# Nanobody edits at the surface of a TusA family sulfurtransferase

The target was a sulfurtransferase TusA family protein from Mannheimia.

Target sequence: MKYSLDLTGYSCPLPLLMAKKAMTDLKKGDYLTILLNKQSSLADFELLAQEQSWIVEIIEQAVENRVNFTK

Starting nanobody, numbered sequentially: QVQLVESGGGLVQAGGSLRLSCAASGRTLSNYDMGWYRQAPGKQRELVAAIPSIGLPIYGDFVKGRFTISRGNAKNTVYLQMNSLSVEDTAVYYCAATRQRSGMAIPIDAEDMDYWGQGTQVTVSS

The predicted pose of the binder on its target:
């Protein structure tokens, strides 16, 4: 299933912790789009995906950034 | 089971505003994700806005800050405040709900929703 999660209202370290918790609740093959404000570290999300063996895609946009995880 | 009933649709001039309501019955929806989808003639049903049981709502890209989804105090009602309406917003608007699978992440595809209302027509005239 495809999911979305808006974390633009949160500051470090909450977005990373909340994204990890949300992915823990999902099943193999599920897809999560995460919305982040420009202050959130994209590198931390790439590292989290590597540690967890999730597929990651980063999309940078003018107002917000998006991180796509596939479990 | 859950029954969803939309209200608040109608005819409005371009640039105007409408507030849609969705009342749920049959059970408490505190652990449900709820949302609004729309379908214009000849188009597929698309996400307008969704609100998880805990956390921030999400919006379709076309919303561009014009619409706001919220829950009522009893959590069995969701609202969609629509501002700055244009002719392109003309559609049948449907309320939908599904049991949460994540505490904060919300499913976005219409086929993943468990319950649907009958829809309310919104028509925006130029």
């Amino acid at each position: 299933m495809k999911y979305s999660l808006d974390l633009t209202g949160y500051s470090c370290p909450l977005p990373l912790l909340m994204a990890k918790k949300a992915m823990t609740d999902l099943k193999k093959g599920d897809y999560l789009t995460i919305l982040l404000n420009k202050q959130s570290s994209l590198a931390d999300f790439e590292l989290l995906a590597q540690e967890q063996s999730w597929i990651v895609e980063i999309i940078e946009q003018a107002v917000e950034n998006r991180v796509n995880f596939t479990k | 089971q859950v029954q969803l009933v939309e209200s608040g649709g109608g005819l409005v001039q371009a640039g105007g505003s409408l507030r849609l309501s969705c009342a749920a019955s049959g059970r408490t929806l505190s652990n449900y994700d709820m949302g609004w989808y729309r379908q214009a003639p000849g188009k597929q049903r698309e996400l307008v806005a969704a609100i998880p049981s805990i956390g921030l709502p999400i919006y379709g890209d076309f919303v561009k800050g014009r619409f706001t989804i919220s829950r009522g105090n009893a959590k069995n009602t969701v609202y969609l405040q629509m501002n700055s309406l244009s002719v392109e917003d003309t559609a049948v608007y449907y309320c939908a709900a599904t049991r949460q699978r994540s505490g904060m992440a919300i499913p976005i595809d219409a086929e993943d929703m468990d319950y649907w209302g009958q829809g309310t027509q919104v028509t925006v005239s130029s």

All structures and outcomes came from computational prediction, and none was measured in an experiment.

## CDR2 and CDR3 along the target's N-terminal strand

Round 1 applied Gly55Arg+Ile106Met to the nanobody. Gly55 in CDR2 grazed target Tyr10, and Ile106 in CDR3 shared a backbone hydrogen bond with target Ser4. The pair was predicted to be very harmful. No reliable pose emerged, so contacts could not show which edit was responsible.

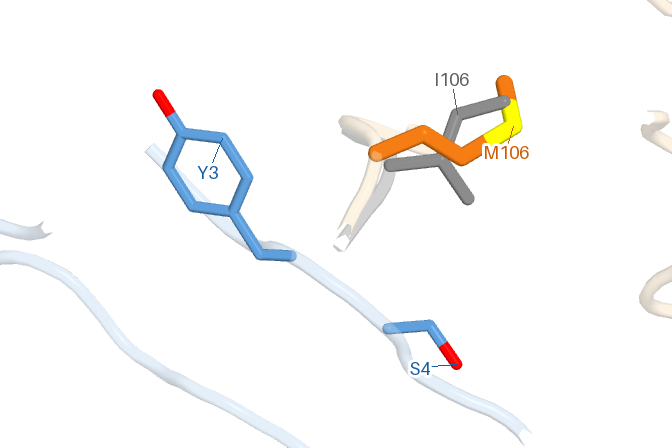
Ile106Met beside target Tyr3 and Ser4, with the old side chain gray, the new one orange and target residues blue. The close-ups each come from a single predicted structure, whose polar contacts are dashed; only those that persist from model to model count as bonds in the text.

Round 2 tested Arg101Gln, at a CDR3 position resting against target Met1 and Tyr3. The edit was predicted to be harmless, though no improvement, and was not kept. Glutamine still touched Tyr3, suggesting that arginine's charge and reach were dispensable.

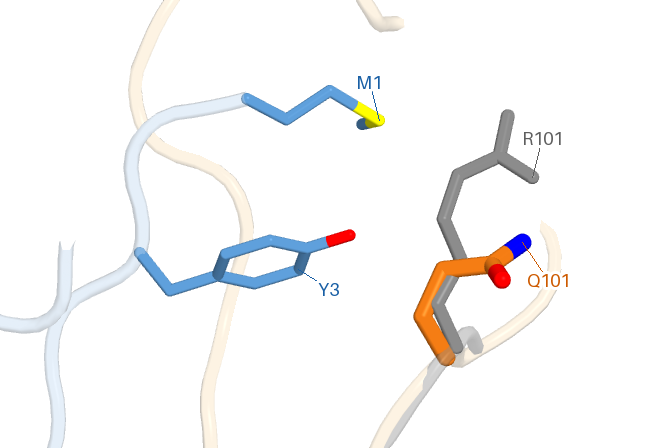
Arg101Gln with target Met1 and Tyr3.

In round 3, Pro57Asn+Arg101Tyr replaced the same arginine and a CDR2 proline that brushed target Asp6. The prediction was strongly harmful, and the nanobody could not be placed with confidence. Losing proline may have loosened CDR2, or the aromatic ring may have fitted poorly.

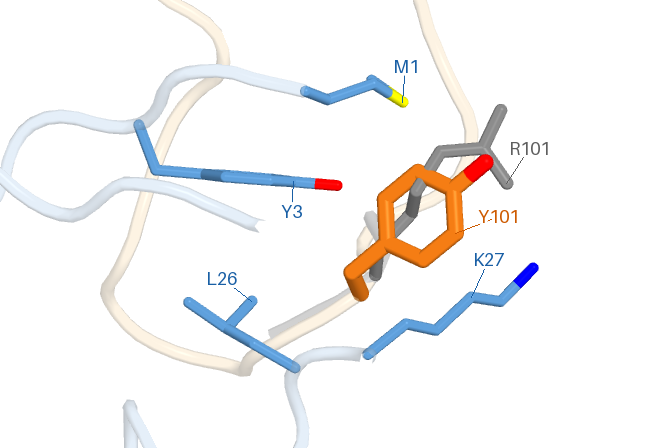
Arg101Tyr with target Met1, Tyr3, Leu26 and Lys27.

Round 4 introduced Asp33Asn+Ile108Val. Asp33 in CDR1 had no stable target contact, whereas Ile108 lay against target Lys2 and Ser4 and bonded to Lys2 backbone to backbone. Predicted to be harmless, the pair left the starting design in place. Valine, also β-branched and suited to strands, preserved these interactions. Asn33 made no lasting contact, and binder Ser102 gained a hydrogen bond to the backbone of target Ala22.

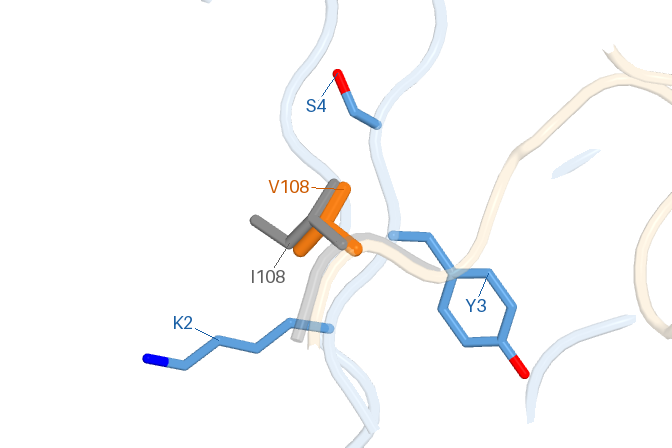
Ile108Val with target Lys2, Tyr3 and Ser4.

Round 5 combined Asp33Asn+Arg101Gln, changing the noncontacting aspartate and the arginine on target Met1 and Tyr3. This too was predicted to be harmless, and was set aside. Neither new residue touched the target consistently, again implying that arginine's packing mattered little.

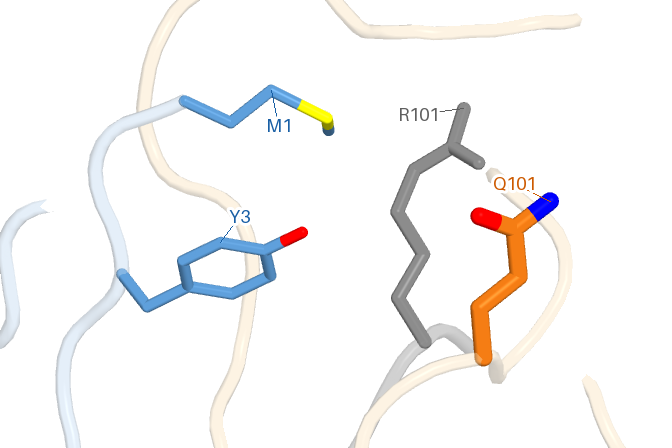
Arg101Gln near target Met1 and Tyr3.

The edits in round 6 were Ser102Asn+Ile106Asp. Ser102 skimmed target Ala22, Asp25 and Leu26, while Ile106 paired with the backbone of target Ser4. Together they were predicted to be severely harmful, and no dependable complex resulted. Aspartate is a poor strand former and may have disrupted that pairing, although its effect was not isolated.

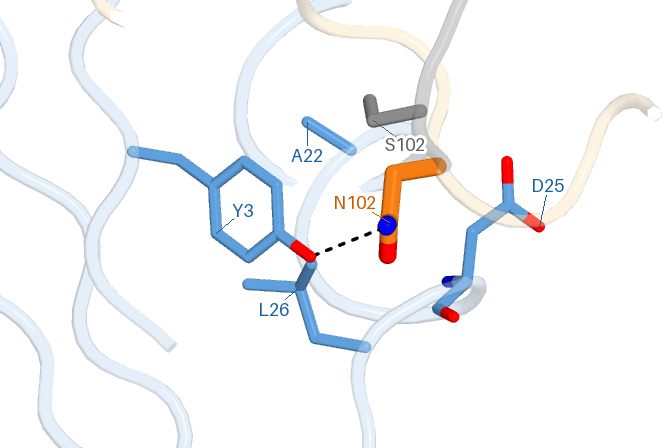
Ser102Asn with target Tyr3, Ala22, Asp25 and Leu26.

Round 7 tried Pro52Thr+Arg101Gln. Pro52 in CDR2 had no persistent target contact, and Arg101 leaned on target Met1 and Tyr3. The combination was predicted to be helpful and became the best design so far. Gln101 touched Met1, Thr52 made no steady contact, and binder Met104 gained packing against target Lys21. Since Arg101Gln alone had been neutral, Pro52Thr appeared to make the difference, perhaps by altering how the loops settled.

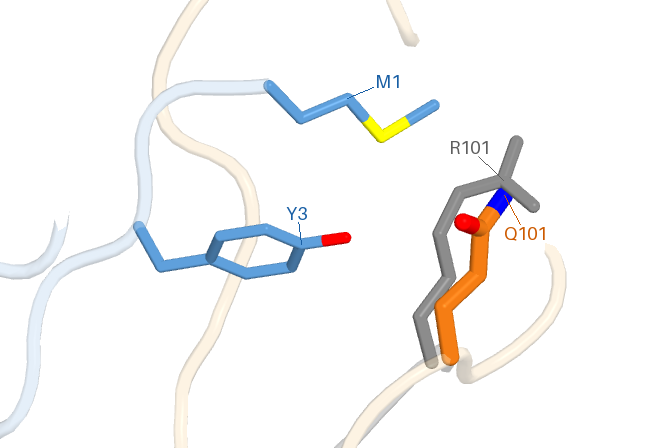
Arg101Gln alongside target Met1 and Tyr3.

## The target's helix and the neighbouring strand

Round 8 added Gly103Glu+Asp109Trp to that design. The backbone of Gly103 hydrogen-bonded to target Asp25, and Asp109 lay against target Lys2. These edits were predicted to be very harmful. Both contacts survived, and binder Ser102 gained packing on Asp25, so the contacts did not explain the decline. Charge might, since an acid had been added near Asp25 and another removed near Lys2.

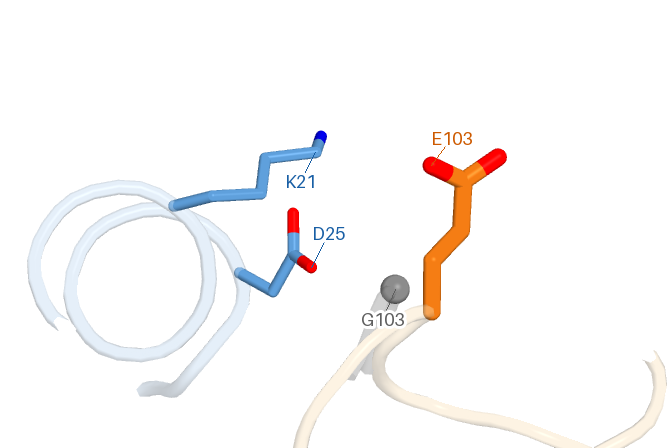
Gly103Glu with target Lys21 and Asp25.

In round 9, Ile58Tyr+Ile108Trp replaced two isoleucines that rested on target Ser4, the second also engaging Lys2. The predicted effect was strongly harmful. No convincing binding arrangement was found, possibly because one or both aromatic side chains crowded the strand.

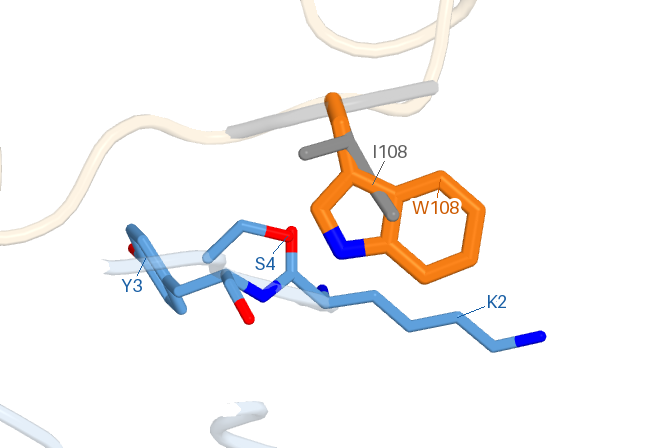
Ile108Trp with target Lys2, Tyr3 and Ser4.

Round 10 made the single edit Asp112Trp, where aspartate touched target Met1. It was predicted to be harmful. Tryptophan also touched Met1, leaving the cause unclear, though a small acidic residue may better suit the target's positively charged amino terminus.

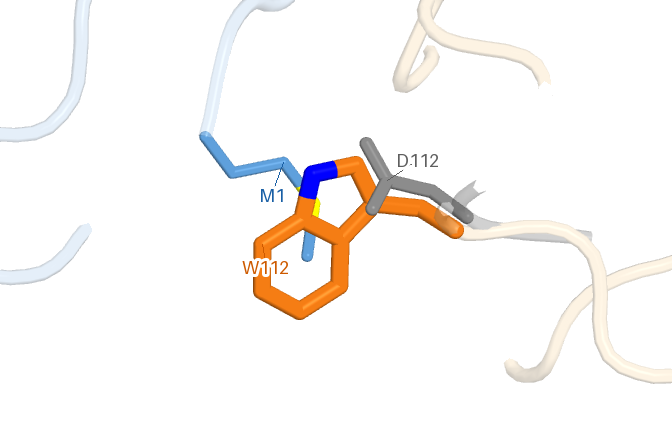
Asp112Trp with target Met1.

Round 11 examined Met104Leu, at a side chain lying against Leu5 in the target's strand and Met18 and Lys21 in its helix. Leucine was predicted to be helpful and was carried forward. It kept those contacts and added target Ala22, suggesting that its branched shape fitted this largely nonpolar patch well in this background.

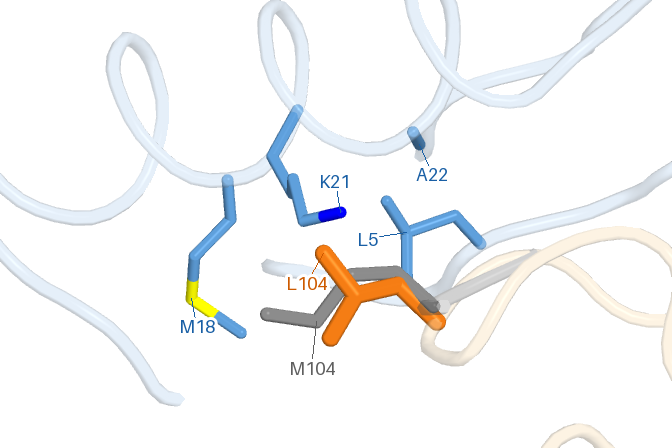
Met104Leu with target Leu5, Met18, Lys21 and Ala22.

## CDR3 around target Lys2 and Tyr3

Round 12 brought Ser102Ile+Pro107Phe. Ser102 lightly touched target Ala22, Asp25 and Leu26, and Pro107 sat against target Tyr3. Relative to the best design so far, the pair was predicted to be highly harmful. The pose became uncertain; extra bulk at either site, or the loss of proline's rigidity, could have been responsible.

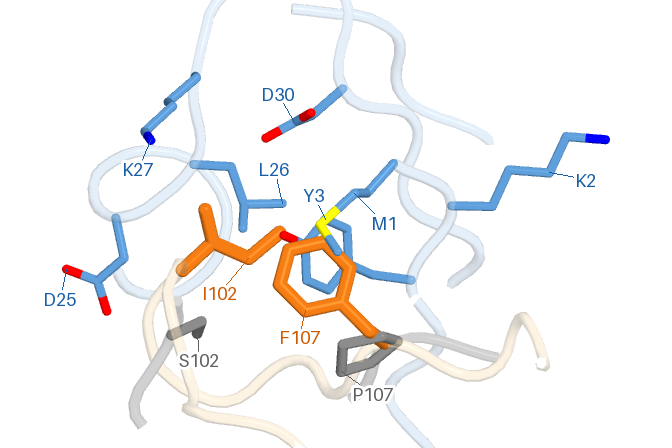
Ser102Ile+Pro107Phe laid onto the earlier design's pose, with target residues including Tyr3, Asp25 and Leu26.

Pro107Trp+Asp109Gln followed in round 13, altering the residues on target Tyr3 and Lys2, respectively. It was likewise predicted to be very harmful and gave no trustworthy pose. Both variants lacking Pro107 had thus fared badly, consistent with proline shaping the loop, but each carried a second edit.

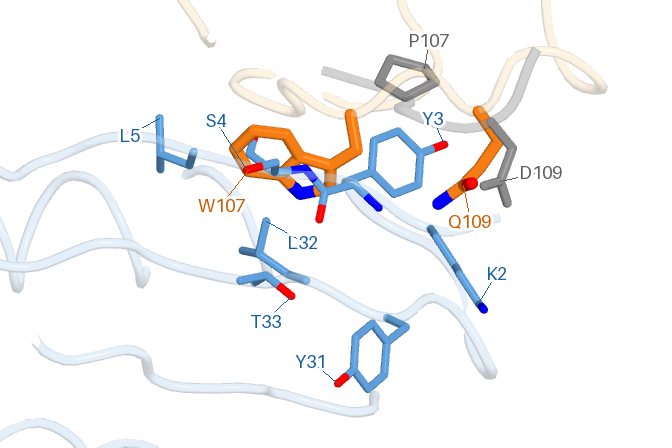
Pro107Trp+Asp109Gln laid onto the earlier design's pose, with target residues including Lys2, Tyr3 and Ser4.

Round 14 tested Ile108Val alone, at the residue contacting target Lys2 and Ser4. The substitution was predicted to be harmless but brought no gain, so isoleucine stayed. Valine retained the packing and the backbone bond to Lys2, indicating that isoleucine's extra carbon probably contributed little.

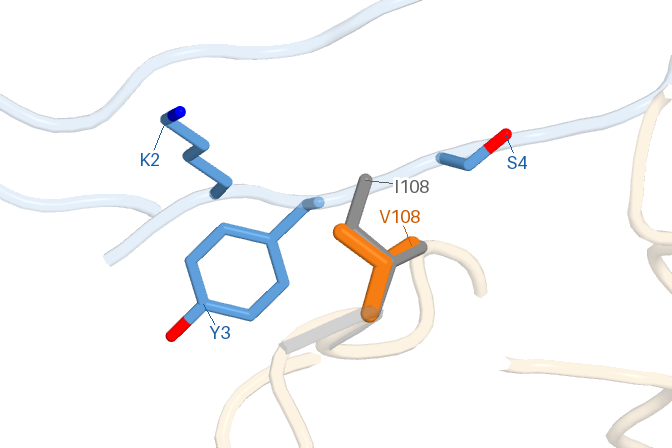
Ile108Val beside target Lys2, Tyr3 and Ser4.

## The helix patch and the target's amino terminus

Round 15 applied Pro57Arg+Leu104Trp. Pro57 grazed target Asp6, and Leu104 covered target Leu5, Met18, Lys21 and Ala22. The pair was predicted to be severely harmful. Both new residues kept the same partners, so contacts offered no explanation. Tryptophan may have been too large, or CDR2 may have needed its proline.

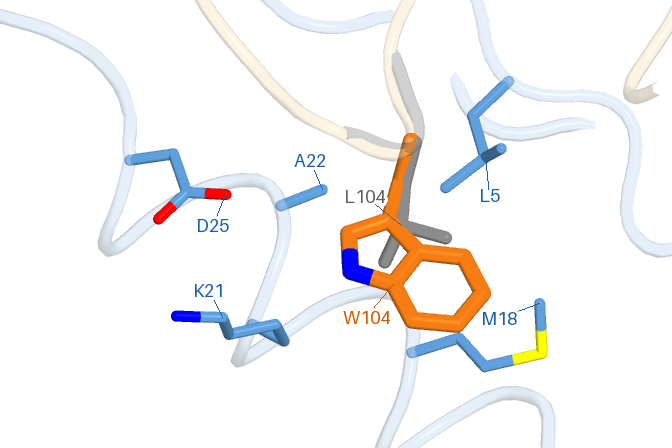
Leu104Trp with target Leu5, Met18, Lys21, Ala22 and Asp25.

In round 16, Asp33Asn+Leu104Met changed the noncontacting CDR1 aspartate and returned methionine to the patch that leucine had covered. Predicted to be helpful, this variant became the best design so far. Met104 touched target Met18, Lys21 and Ala22 but not Leu5, and Asn33 still lacked a stable contact. Binder Gln101 gained a hydrogen bond to the backbone of target Asp25, while binder Asp109 left target Lys2. Only Asp33Asn separated this design from that of round 7, so it seemed to help indirectly here, despite having offered nothing in rounds 4 and 5.

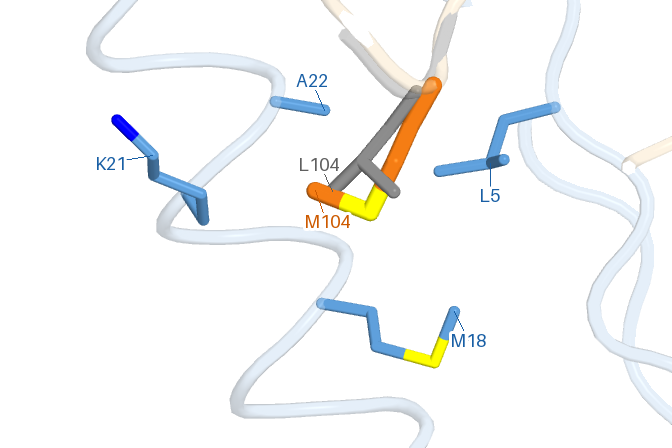
Leu104Met with target Leu5, Met18, Lys21 and Ala22.

Round 17 introduced Ile108Met+Asp112His, where Ile108 engaged target Lys2 and Ser4 and Asp112 touched target Met1. The prediction was very harmful, with no well-defined pose. Losing β-branching along the strand or negative charge near the terminus were plausible causes that could not be separated.

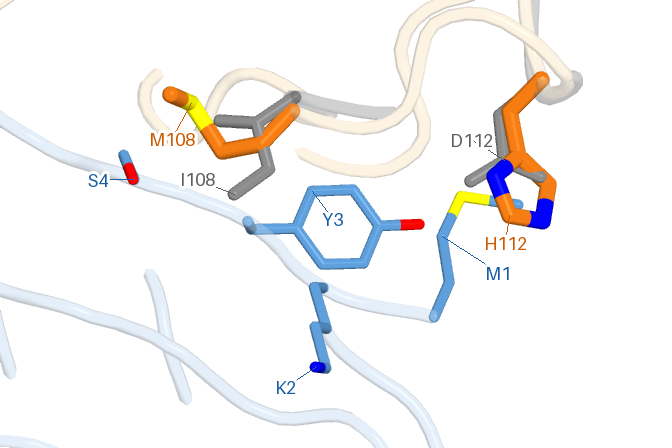
Ile108Met+Asp112His with target Met1, Lys2, Tyr3 and Ser4.

## The interface as a whole

The best design overall came from round 16. It differed from the start by Asp33Asn+Pro52Thr+Arg101Gln and was predicted to be far better, with a confidently modelled interface.

Final sequence: QVQLVESGGGLVQAGGSLRLSCAASGRTLSNYNMGWYRQAPGKQRELVAAITSIGLPIYGDFVKGRFTISRGNAKNTVYLQMNSLSVEDTAVYYCAATRQQSGMAIPIDAEDMDYWGQGTQVTVSS

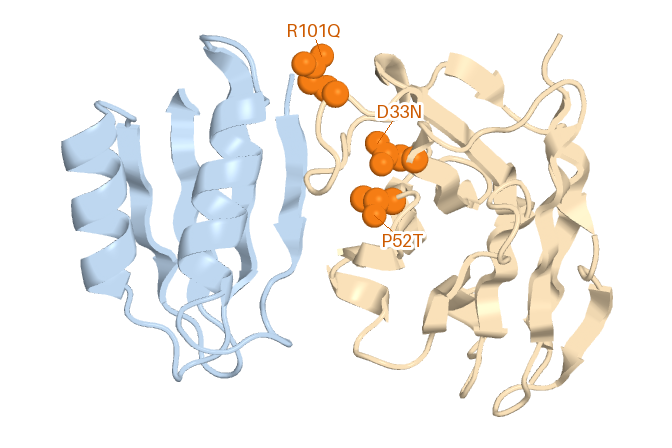
The final complex, with the target pale blue, the binder pale orange and side chains that differ from the start as orange spheres.

The predictions favored a CDR3 that paired with the target's N-terminal strand, through backbone bonds from binder Ile106 to target Ser4 and from binder Ile108 to target Lys2. Position 108 accepted either isoleucine or valine. Binder Ala105, Pro107 and Asp112 covered the surface formed by target Met1 and Tyr3, while methionine or leucine at 104 supplied a medium-sized hydrophobic side chain against the helix. Outside CDR3, binder Ile58 rested on target Ser4, and framework Asp61 formed a salt bridge with target Arg66. Neutral polar residues at binder positions 33, 52 and 101 were favored in combination.

The predictions disfavored tryptophan at binder position 112. They also argued against aromatic bulk at 104, 107 and 108, acids at 103 and 106, and removal of Pro57 or Pro107, although those warnings rested on paired edits. Overall, they favored compact, β-branched residues along the paired strand and moderate hydrophobic bulk against the helix.